# Shaping an antibody against a lipoyl-binding domain

Our target was a lipoyl-binding domain-containing protein from Hyphomicrobiales, possibly just one domain of the full protein. The site was a patch of strands and loops where charged side chains lay among hydrophobic ones.

The target sequence: MMDVKVPDNLWATATLPEGVLERWLVPDGATIGAGDPVAAIRLEEALHEVIAPAPGRLAIAAAEGAVMEPGTLLARLDPERTGSA

The starting antibody Fv: VH: EVQLEESGPELVRPGTSVKISCKASGYTFTNYLMGWVKQRPGHGFEWIGDIDLEDLETTNNEKFRGKAILTADTSSSTAYMQLSSLTSEDSAVYFCARIHKPLGRMDYWGQGTSVTVSS VL: DIVLTQAAFSNPVTLGASASISCRSSKSLIDSKGKNALYWYLQKPGQSPQLLIYQAEILKSGAPDRFSGSGSGTDFTLRISRVEAEDVGVYYCAQNLDGPWTFGGGTKLEIK

Backbone model:
Amino acid sequence: MMDVKVPDNLWATATLPEGVLERWLVPDGATIGAGDPVAAIRLEEALHEVIAPAPGRLAIAAAEGAVMEPGTLLARLDPERTGSA
Amino acid sequence: EVQLEESGPELVRPGTSVKISCKASGYTFTNYLMGWVKQRPGHGFEWIGDIDLEDLETTNNEKFRGKAILTADTSSSTAYMQLSSLTSEDSAVYFCARIHKPLGRMDYWGQGTSVTVSS
Amino acid sequence: DIVLTQAAFSNPVTLGASASISCRSSKSLIDSKGKNALYWYLQKPGQSPQLLIYQAEILKSGAPDRFSGSGSGTDFTLRISRVEAEDVGVYYCAQNLDGPWTFGGGTKLEIK
Repeated sequence: MMDVKVPDNLWATATLPEGVLERWLVPDGATIGAGDPVAAIRLEEALHEVIAPAPGRLAIAAAEGAVMEPGTLLARLDPERTGSA
Repeated sequence: EVQLEESGPELVRPGTSVKISCKASGYTFTNYLMGWVKQRPGHGFEWIGDIDLEDLETTNNEKFRGKAILTADTSSSTAYMQLSSLTSEDSAVYFCARIHKPLGRMDYWGQGTSVTVSS
Repeated sequence: DIVLTQAAFSNPVTLGASASISCRSSKSLIDSKGKNALYWYLQKPGQSPQLLIYQAEILKSGAPDRFSGSGSGTDFTLRISRVEAEDVGVYYCAQNLDGPWTFGGGTKLEIK
């Protein structure tokens, strides 16, 4: 399991402390490739995509409308594996 | 990193066929679609079709029915487009583009293959 | 097929100024989930297109944050704040709502 978190760099030029998770771009349980978009966060007036850091099956943790800060958990990635692990 | 490398330029005679390749790297080939797009001056971009690289099913623009055939070799991570019965109208730059399935988004494009049909 | 209309040239701008590029659709691009199936691409001279914006307003990772998209339904705008020399190229809107993908005719960014 790998965490998908709100990137710190979204706030690099922002004056507001919080964003809003506006959209999930893929369904819960989707197979995701590294660098693929998974969610969009509204920060001030702009809508920013969040990308997957690695491939895997997406397990959504945060709901649309949730308030976002740097480091907020959005989802987890379950790496594709064979076997019973 | 995602990369799409298309085959080199083609200079061909009318009435012949050409097959363009698009070799993918940096991602799991079979998890995406591969789209094909034509660009020529005065006509902009035209979507030709796409192929689902998981099951090899194709979706084709009706305008290109009978002109373009989309195939792939998953073992080599390579998509192909064959253009048949070439005319001067087929002279263009042809792009492959990876399509993200949940969004249908063309997110990465090859460098383009120039096809020139000389009369 | 859905027709996307763009002016062939932008209003000329000086470096560092803002530019706006418009796209009008013959049909509403709002999908069954309430999202606009509209994209913005930049093709720089001698290069393949690069995706800048999708769903009308989402900035693709790696695209400069001085690009923004707005609009809904049939009227859409790409705005470039602080235009730079590297922004020169042709900007295309595109849609994949239904039927074949279609593209606007492209708008060439002019710097005076």

All structures and binding effects here were predicted by computer, and none was measured in a laboratory. Numbering runs sequentially along each chain, rather than by an antibody scheme. Each trial was compared with the parent sequence, meaning the best design up to that point.

## The hydrophobic patch and its charged rim

We began with heavy-chain P102L and light-chain L59V and S61L. The proline rested on target V26, the leucine grazed target L47 and E49, and the serine hydrogen-bonded to E49. Predicted affinity hardly moved, and the parent stayed. The new leucines covered V26 and the E49–I51 region, while the valine formed a backbone hydrogen bond with L47. These contacts may have offset the loss of the serine's side-chain bond and of heavy-chain R98's salt bridge to target D36.

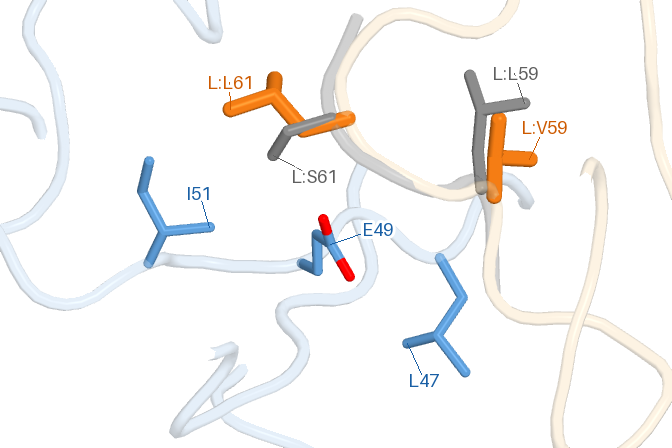
Light-chain S61L and L59V beside target L47, E49 and I51, with old side chains gray, new ones orange and target residues blue. The close-ups each come from a single predicted structure, whose polar contacts are dashed; a bond that most other predictions lack is treated as absent in the text.

The next trial combined heavy-chain Y32F and P102T with light-chain I58F. The tyrosine hydrogen-bonded to target D36, the proline touched V26, and the isoleucine nestled among L25, A40, L47 and E49. The variant scored far below its parent. No reliable pose emerged, so we could only speculate that the missing hydroxyl or a ring crowding the isoleucine's niche contributed.

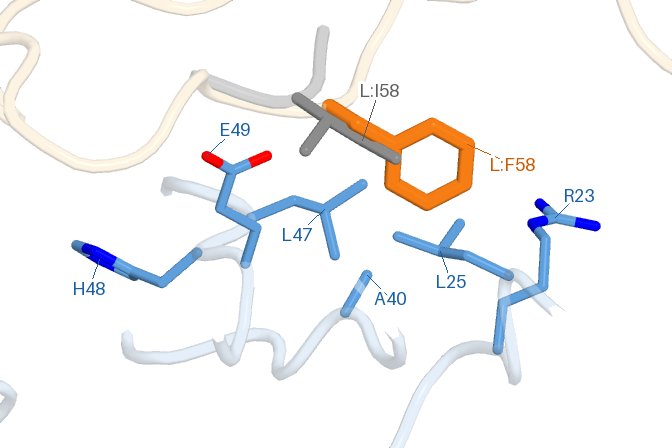
Light-chain I58F near target L25, A40, L47 and E49.

Then came heavy-chain D107G with light-chain K35Y and K60S. The aspartate sat near target D36 and K35 lay against target R23, each facing its own charge, while K60 skimmed E49. This combination was predicted to strengthen binding and became the parent sequence. The tyrosine lay against R23 and hydrogen-bonded to target E22's backbone, the glycine made no lasting contact, and the serine still skimmed E49. Relief of repulsion was a plausible explanation, though no mutation was tested alone.

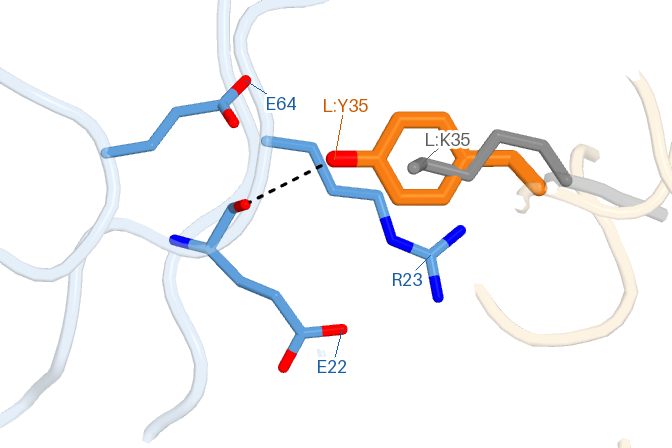
Light-chain K35Y with target E22, R23 and E64.

## Around target L25, P37 and E49

Heavy-chain L103P was tried with light-chain L59A and S61R. L103 leaned on target L25, L59 brushed L47 and E49, and S61 hydrogen-bonded to E49. The result was a predicted loss. The proline left L25, the alanine only brushed E49, and the arginine reached I51 but bonded to E49 only through the backbone. Heavy-chain R105 also lost its hold on target P37 and E49, and a new salt bridge from light-chain K33 to target E64 apparently could not compensate.

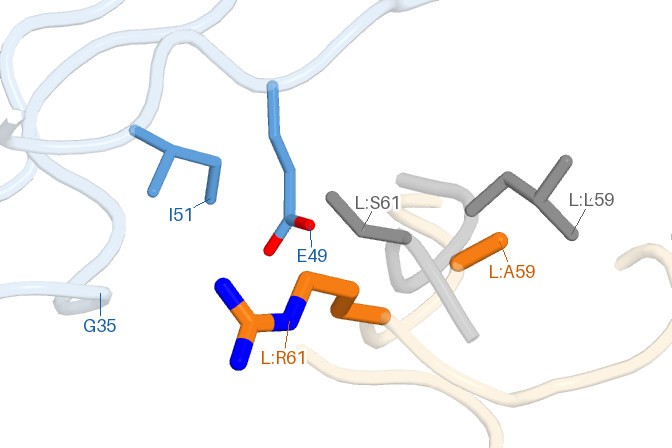
Light-chain S61R and L59A near target E49 and I51.

Next were heavy-chain N31Y and R105Y with light-chain Y35V. The asparagine grazed target T31 and T82, the arginine touched P37 and paired with E49, and the tyrosine engaged E22 and R23. In silico, the variant ran level with the parent, which was retained. Heavy-chain Y31 spread over target T31, I32 and G33. The other new residues kept the packing on P37 and R23 without the polar bonds, suggesting those bonds were dispensable or offset by the added surface.

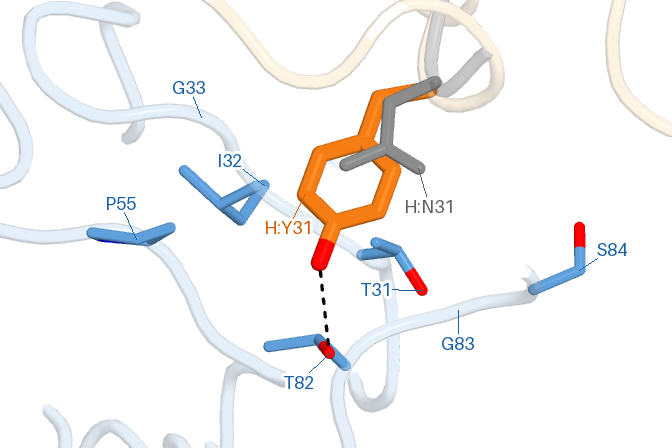
Heavy-chain N31Y beside target T31, I32 and G33.

Light-chain Y54A and Q55E followed. The tyrosine, a framework residue, covered target L25 and hydrogen-bonded to E49, and the glutamine hydrogen-bonded to R23. Predicted binding was essentially unchanged, so neither was kept. The alanine lost contact, while the glutamate formed a salt bridge with R23 as light-chain E57 lost its own. Heavy-chain L103 gained contact with target P37, perhaps helping to make up for the missing ring.

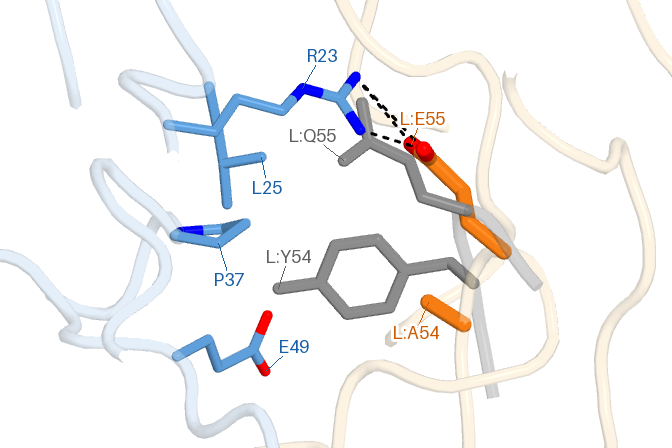
Light-chain Y54A and Q55E among target R23, L25, P37 and E49.

We then saw heavy-chain N31D paired with light-chain P100T. The asparagine lay at the fringe near target T31 and T82, and the proline had no stable contact. There was no clear predicted gain or loss, and the parent stood. The aspartate only grazed T31 and the threonine stayed clear, which probably left little to alter.

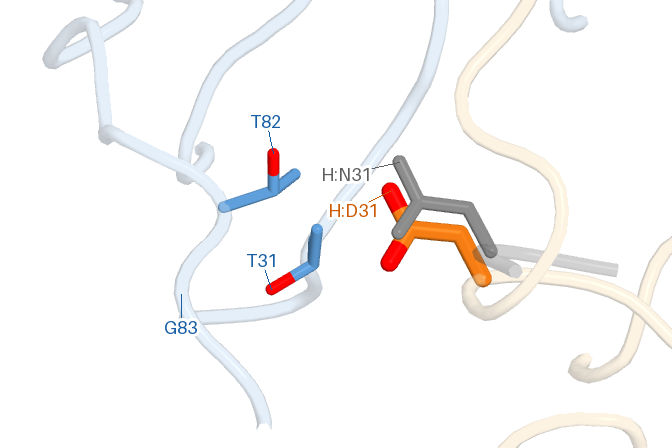
Heavy-chain N31D near target T31, T82 and G83.

Another trial joined heavy-chain L103M to light-chain Y54L and L59D. L103 and Y54 both lay on target L25, Y54 also bonded to E49, and L59 skimmed L47 and E49. Predicted affinity fell sharply. The methionine held on to L25, but the new leucine merely grazed P37 and E49. The aspartate made backbone hydrogen bonds with L47 and E49, yet brought negative charge near that glutamate. Since losing the tyrosine had been tolerated earlier, repulsion was a reasonable, unproven suspect.

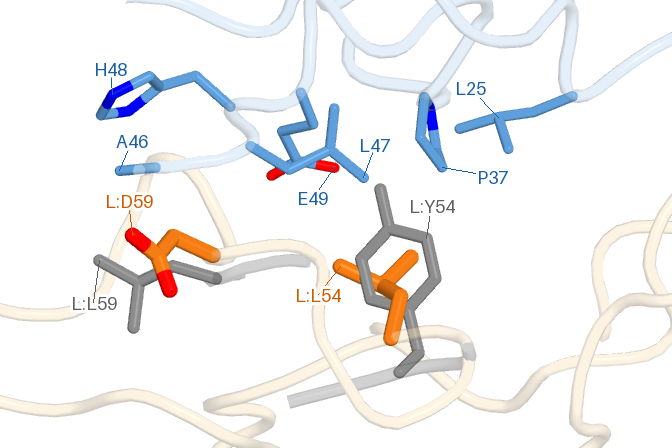
Light-chain L59D and Y54L with target L25, P37, L47 and E49.

Heavy-chain H100V came with light-chain I58D. The histidine rested against target D36 and P37, and the isoleucine occupied its niche by L25, A40, L47 and E49. This pair badly underperformed in silico. The complex could not be placed with confidence. Burying a carboxylate among hydrophobic residues and beside E49 would likely be costly, although losing the histidine may also have mattered.

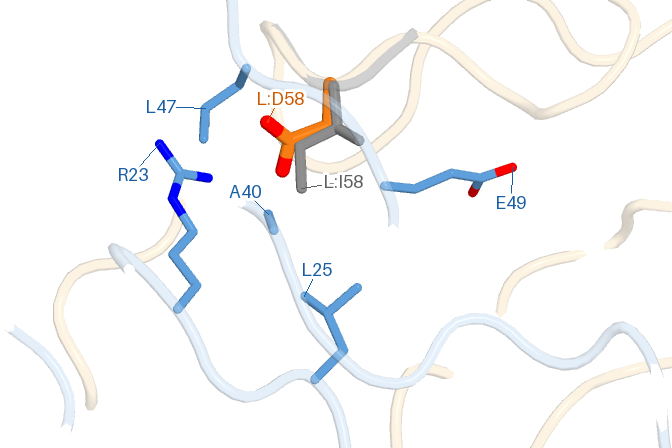
Light-chain I58D, laid onto the parent's pose, among target L25, A40, L47 and E49.

## The edges of the interface

Light-chain S60R was combined with light-chain P100T. The serine lightly touched target E49, and the proline made no regular contact. The variant outperformed its parent in silico and took its place. The contacts did not explain this, since the arginine still only brushed E49 and the threonine remained uninvolved. Longer-range attraction to the glutamate was possible, particularly as P100T had brought no gain alongside heavy-chain N31D.

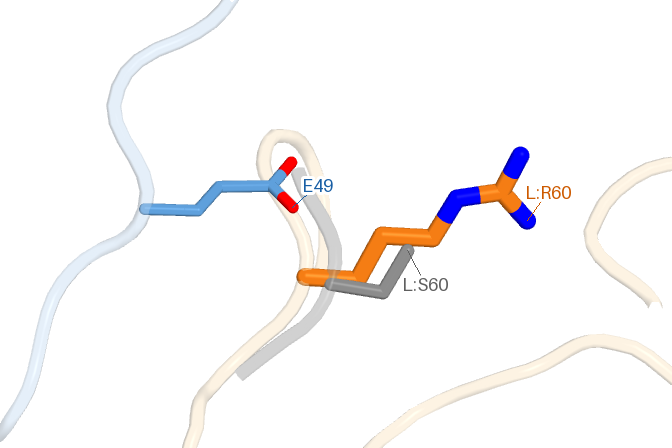
Light-chain S60R near target E49.

From there, heavy-chain N31D and G104R accompanied light-chain R60S. The asparagine skirted target T31, T82, G83 and A85, the glycine had no consistent contact, and the arginine brushed E49. Together they were predicted to weaken binding. None of the new residues made a firm contact, and heavy-chain H100 slipped off target P37. Removing the positive charge near E49, or constraining the loop by replacing its glycine, could have been responsible.

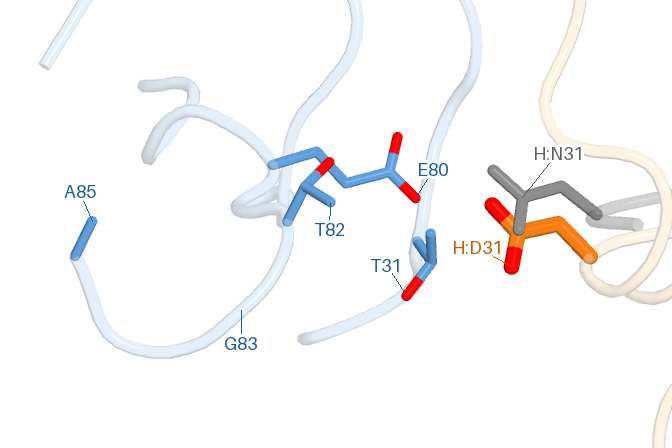
Heavy-chain N31D beside target T31, T82, G83 and A85.

## The target's arginines and carboxylates

Heavy-chain R105H was tested with light-chain E57Q and S61I. R105 touched target P37 and paired with E49, E57 formed salt bridges with R23 and R42 while contacting L47, and S61 hydrogen-bonded to E49. The design scored below the parent. The histidine barely reached P37, the glutamine kept L47 and a hydrogen bond to R42, and the isoleucine traded the serine's side-chain bond for contact with I51. Giving up charge pairs on both chains probably contributed.

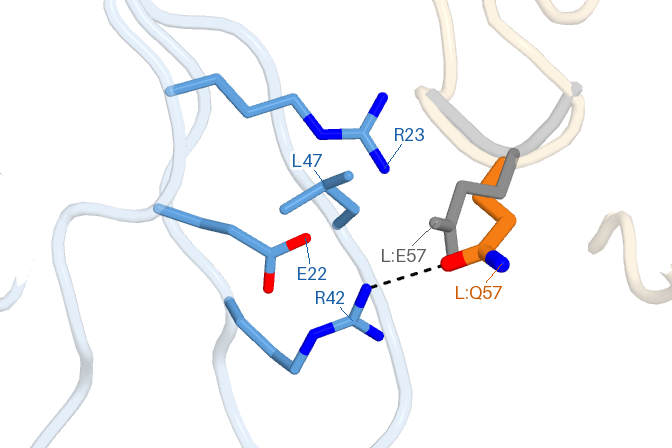
Light-chain E57Q with target E22, R23, R42 and L47.

Heavy-chain R105A then appeared with light-chain Q55Y, replacing the arginine at target P37 and E49 and the glutamine bonded to R23. Predicted affinity fell. The alanine made no stable contact, and the tyrosine settled on target L25 as light-chain I58 lost touch with L25 and A40. That shift had been tolerated before, so the lost contacts with P37 and R23 seemed likelier causes.

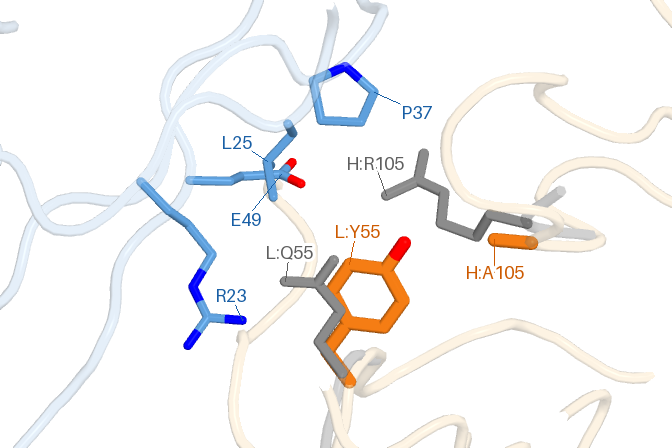
Light-chain Q55Y and heavy-chain R105A among target R23, L25, P37 and E49.

Heavy-chain N31S and Y32R were joined by light-chain S61N. N31 skirted target T31 and its surroundings, Y32 lay against and hydrogen-bonded to D36, and S61 bonded to E49. The predicted loss was large. The new serine lost contact, the arginine formed a salt bridge with D36, and the asparagine touched E49 with only the backbone bond preserved. Heavy-chain R98 already paired with D36, so another arginine may have been a poor exchange for the tyrosine's ring and hydroxyl.

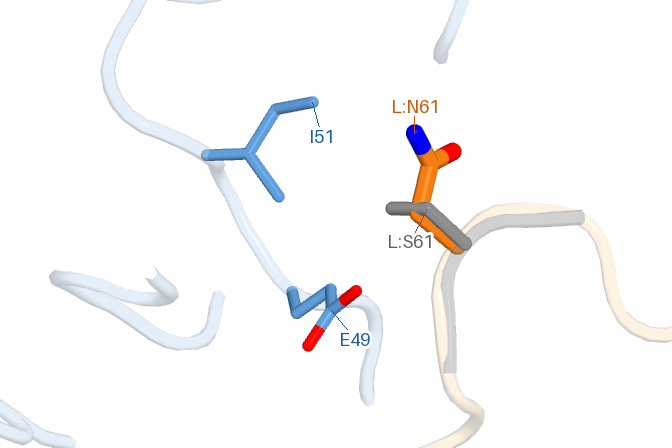
Light-chain S61N beside target E49 and I51.

Light-chain Y54H, E57D and S61K changed the tyrosine on target L25 and E49, the glutamate spanning R23, R42 and L47, and the serine at E49. The variant underperformed in silico. The histidine still bonded to E49 but left L25, and the shorter aspartate kept its salt bridges without the packing. The lysine reached I51 but formed no salt bridge with E49. Matching charges apparently did not replace a close fit.

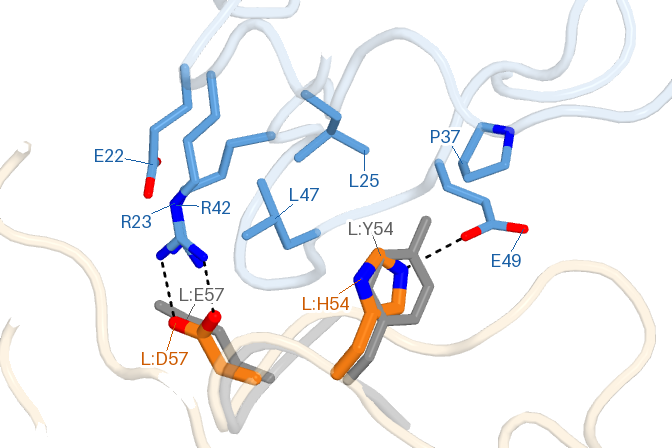
Light-chain Y54H and E57D with target R23, L25, R42, L47 and E49.

## The whole interface

The best design carried heavy-chain D107G and light-chain K35Y, K60R and P100T. It scored far above the start, and its predicted interface was moderately confident.

Its sequence: VH: EVQLEESGPELVRPGTSVKISCKASGYTFTNYLMGWVKQRPGHGFEWIGDIDLEDLETTNNEKFRGKAILTADTSSSTAYMQLSSLTSEDSAVYFCARIHKPLGRMGYWGQGTSVTVSS VL: DIVLTQAAFSNPVTLGASASISCRSSKSLIDSKGYNALYWYLQKPGQSPQLLIYQAEILRSGAPDRFSGSGSGTDFTLRISRVEAEDVGVYYCAQNLDGTWTFGGGTKLEIK

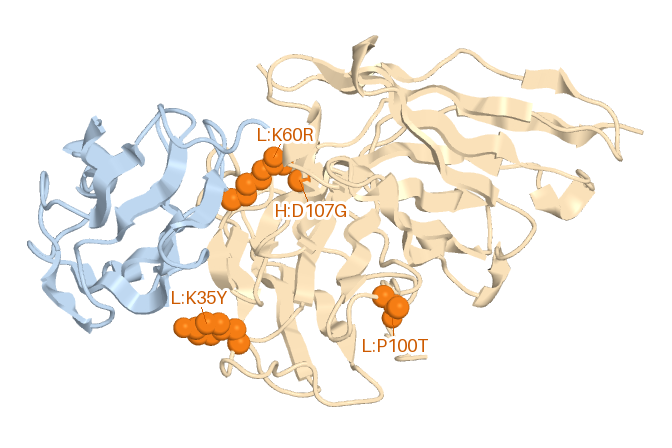
The final complex, with the target pale blue, the binder pale orange and side chains that differ from the start as orange spheres.

So what did this target want? With every trial combining mutations, the lessons remained inferences. The predictions favored aliphatic side chains over target L25, A40 and L47, supplied by light-chain I58 and, at L25, heavy-chain L103. They favored a full-length glutamate at light-chain 57 for target R23 and R42, with a polar partner for R23 at 55 and an uncharged residue at 35.

Around target D36 and P37, they favored heavy-chain Y32, R98 and H100, with the side chain at 105 large enough to reach P37. Target E49 was best served by hydrogen bonds from light-chain Y54 and S61 and by positive charge from heavy-chain R105 and perhaps light-chain R60, though some of these contacts could be traded.

The predictions argued against acids near target D36 or E49, lysine against target R23, a ring or charge at light-chain 58, and sacrificing close packing merely to add a salt bridge.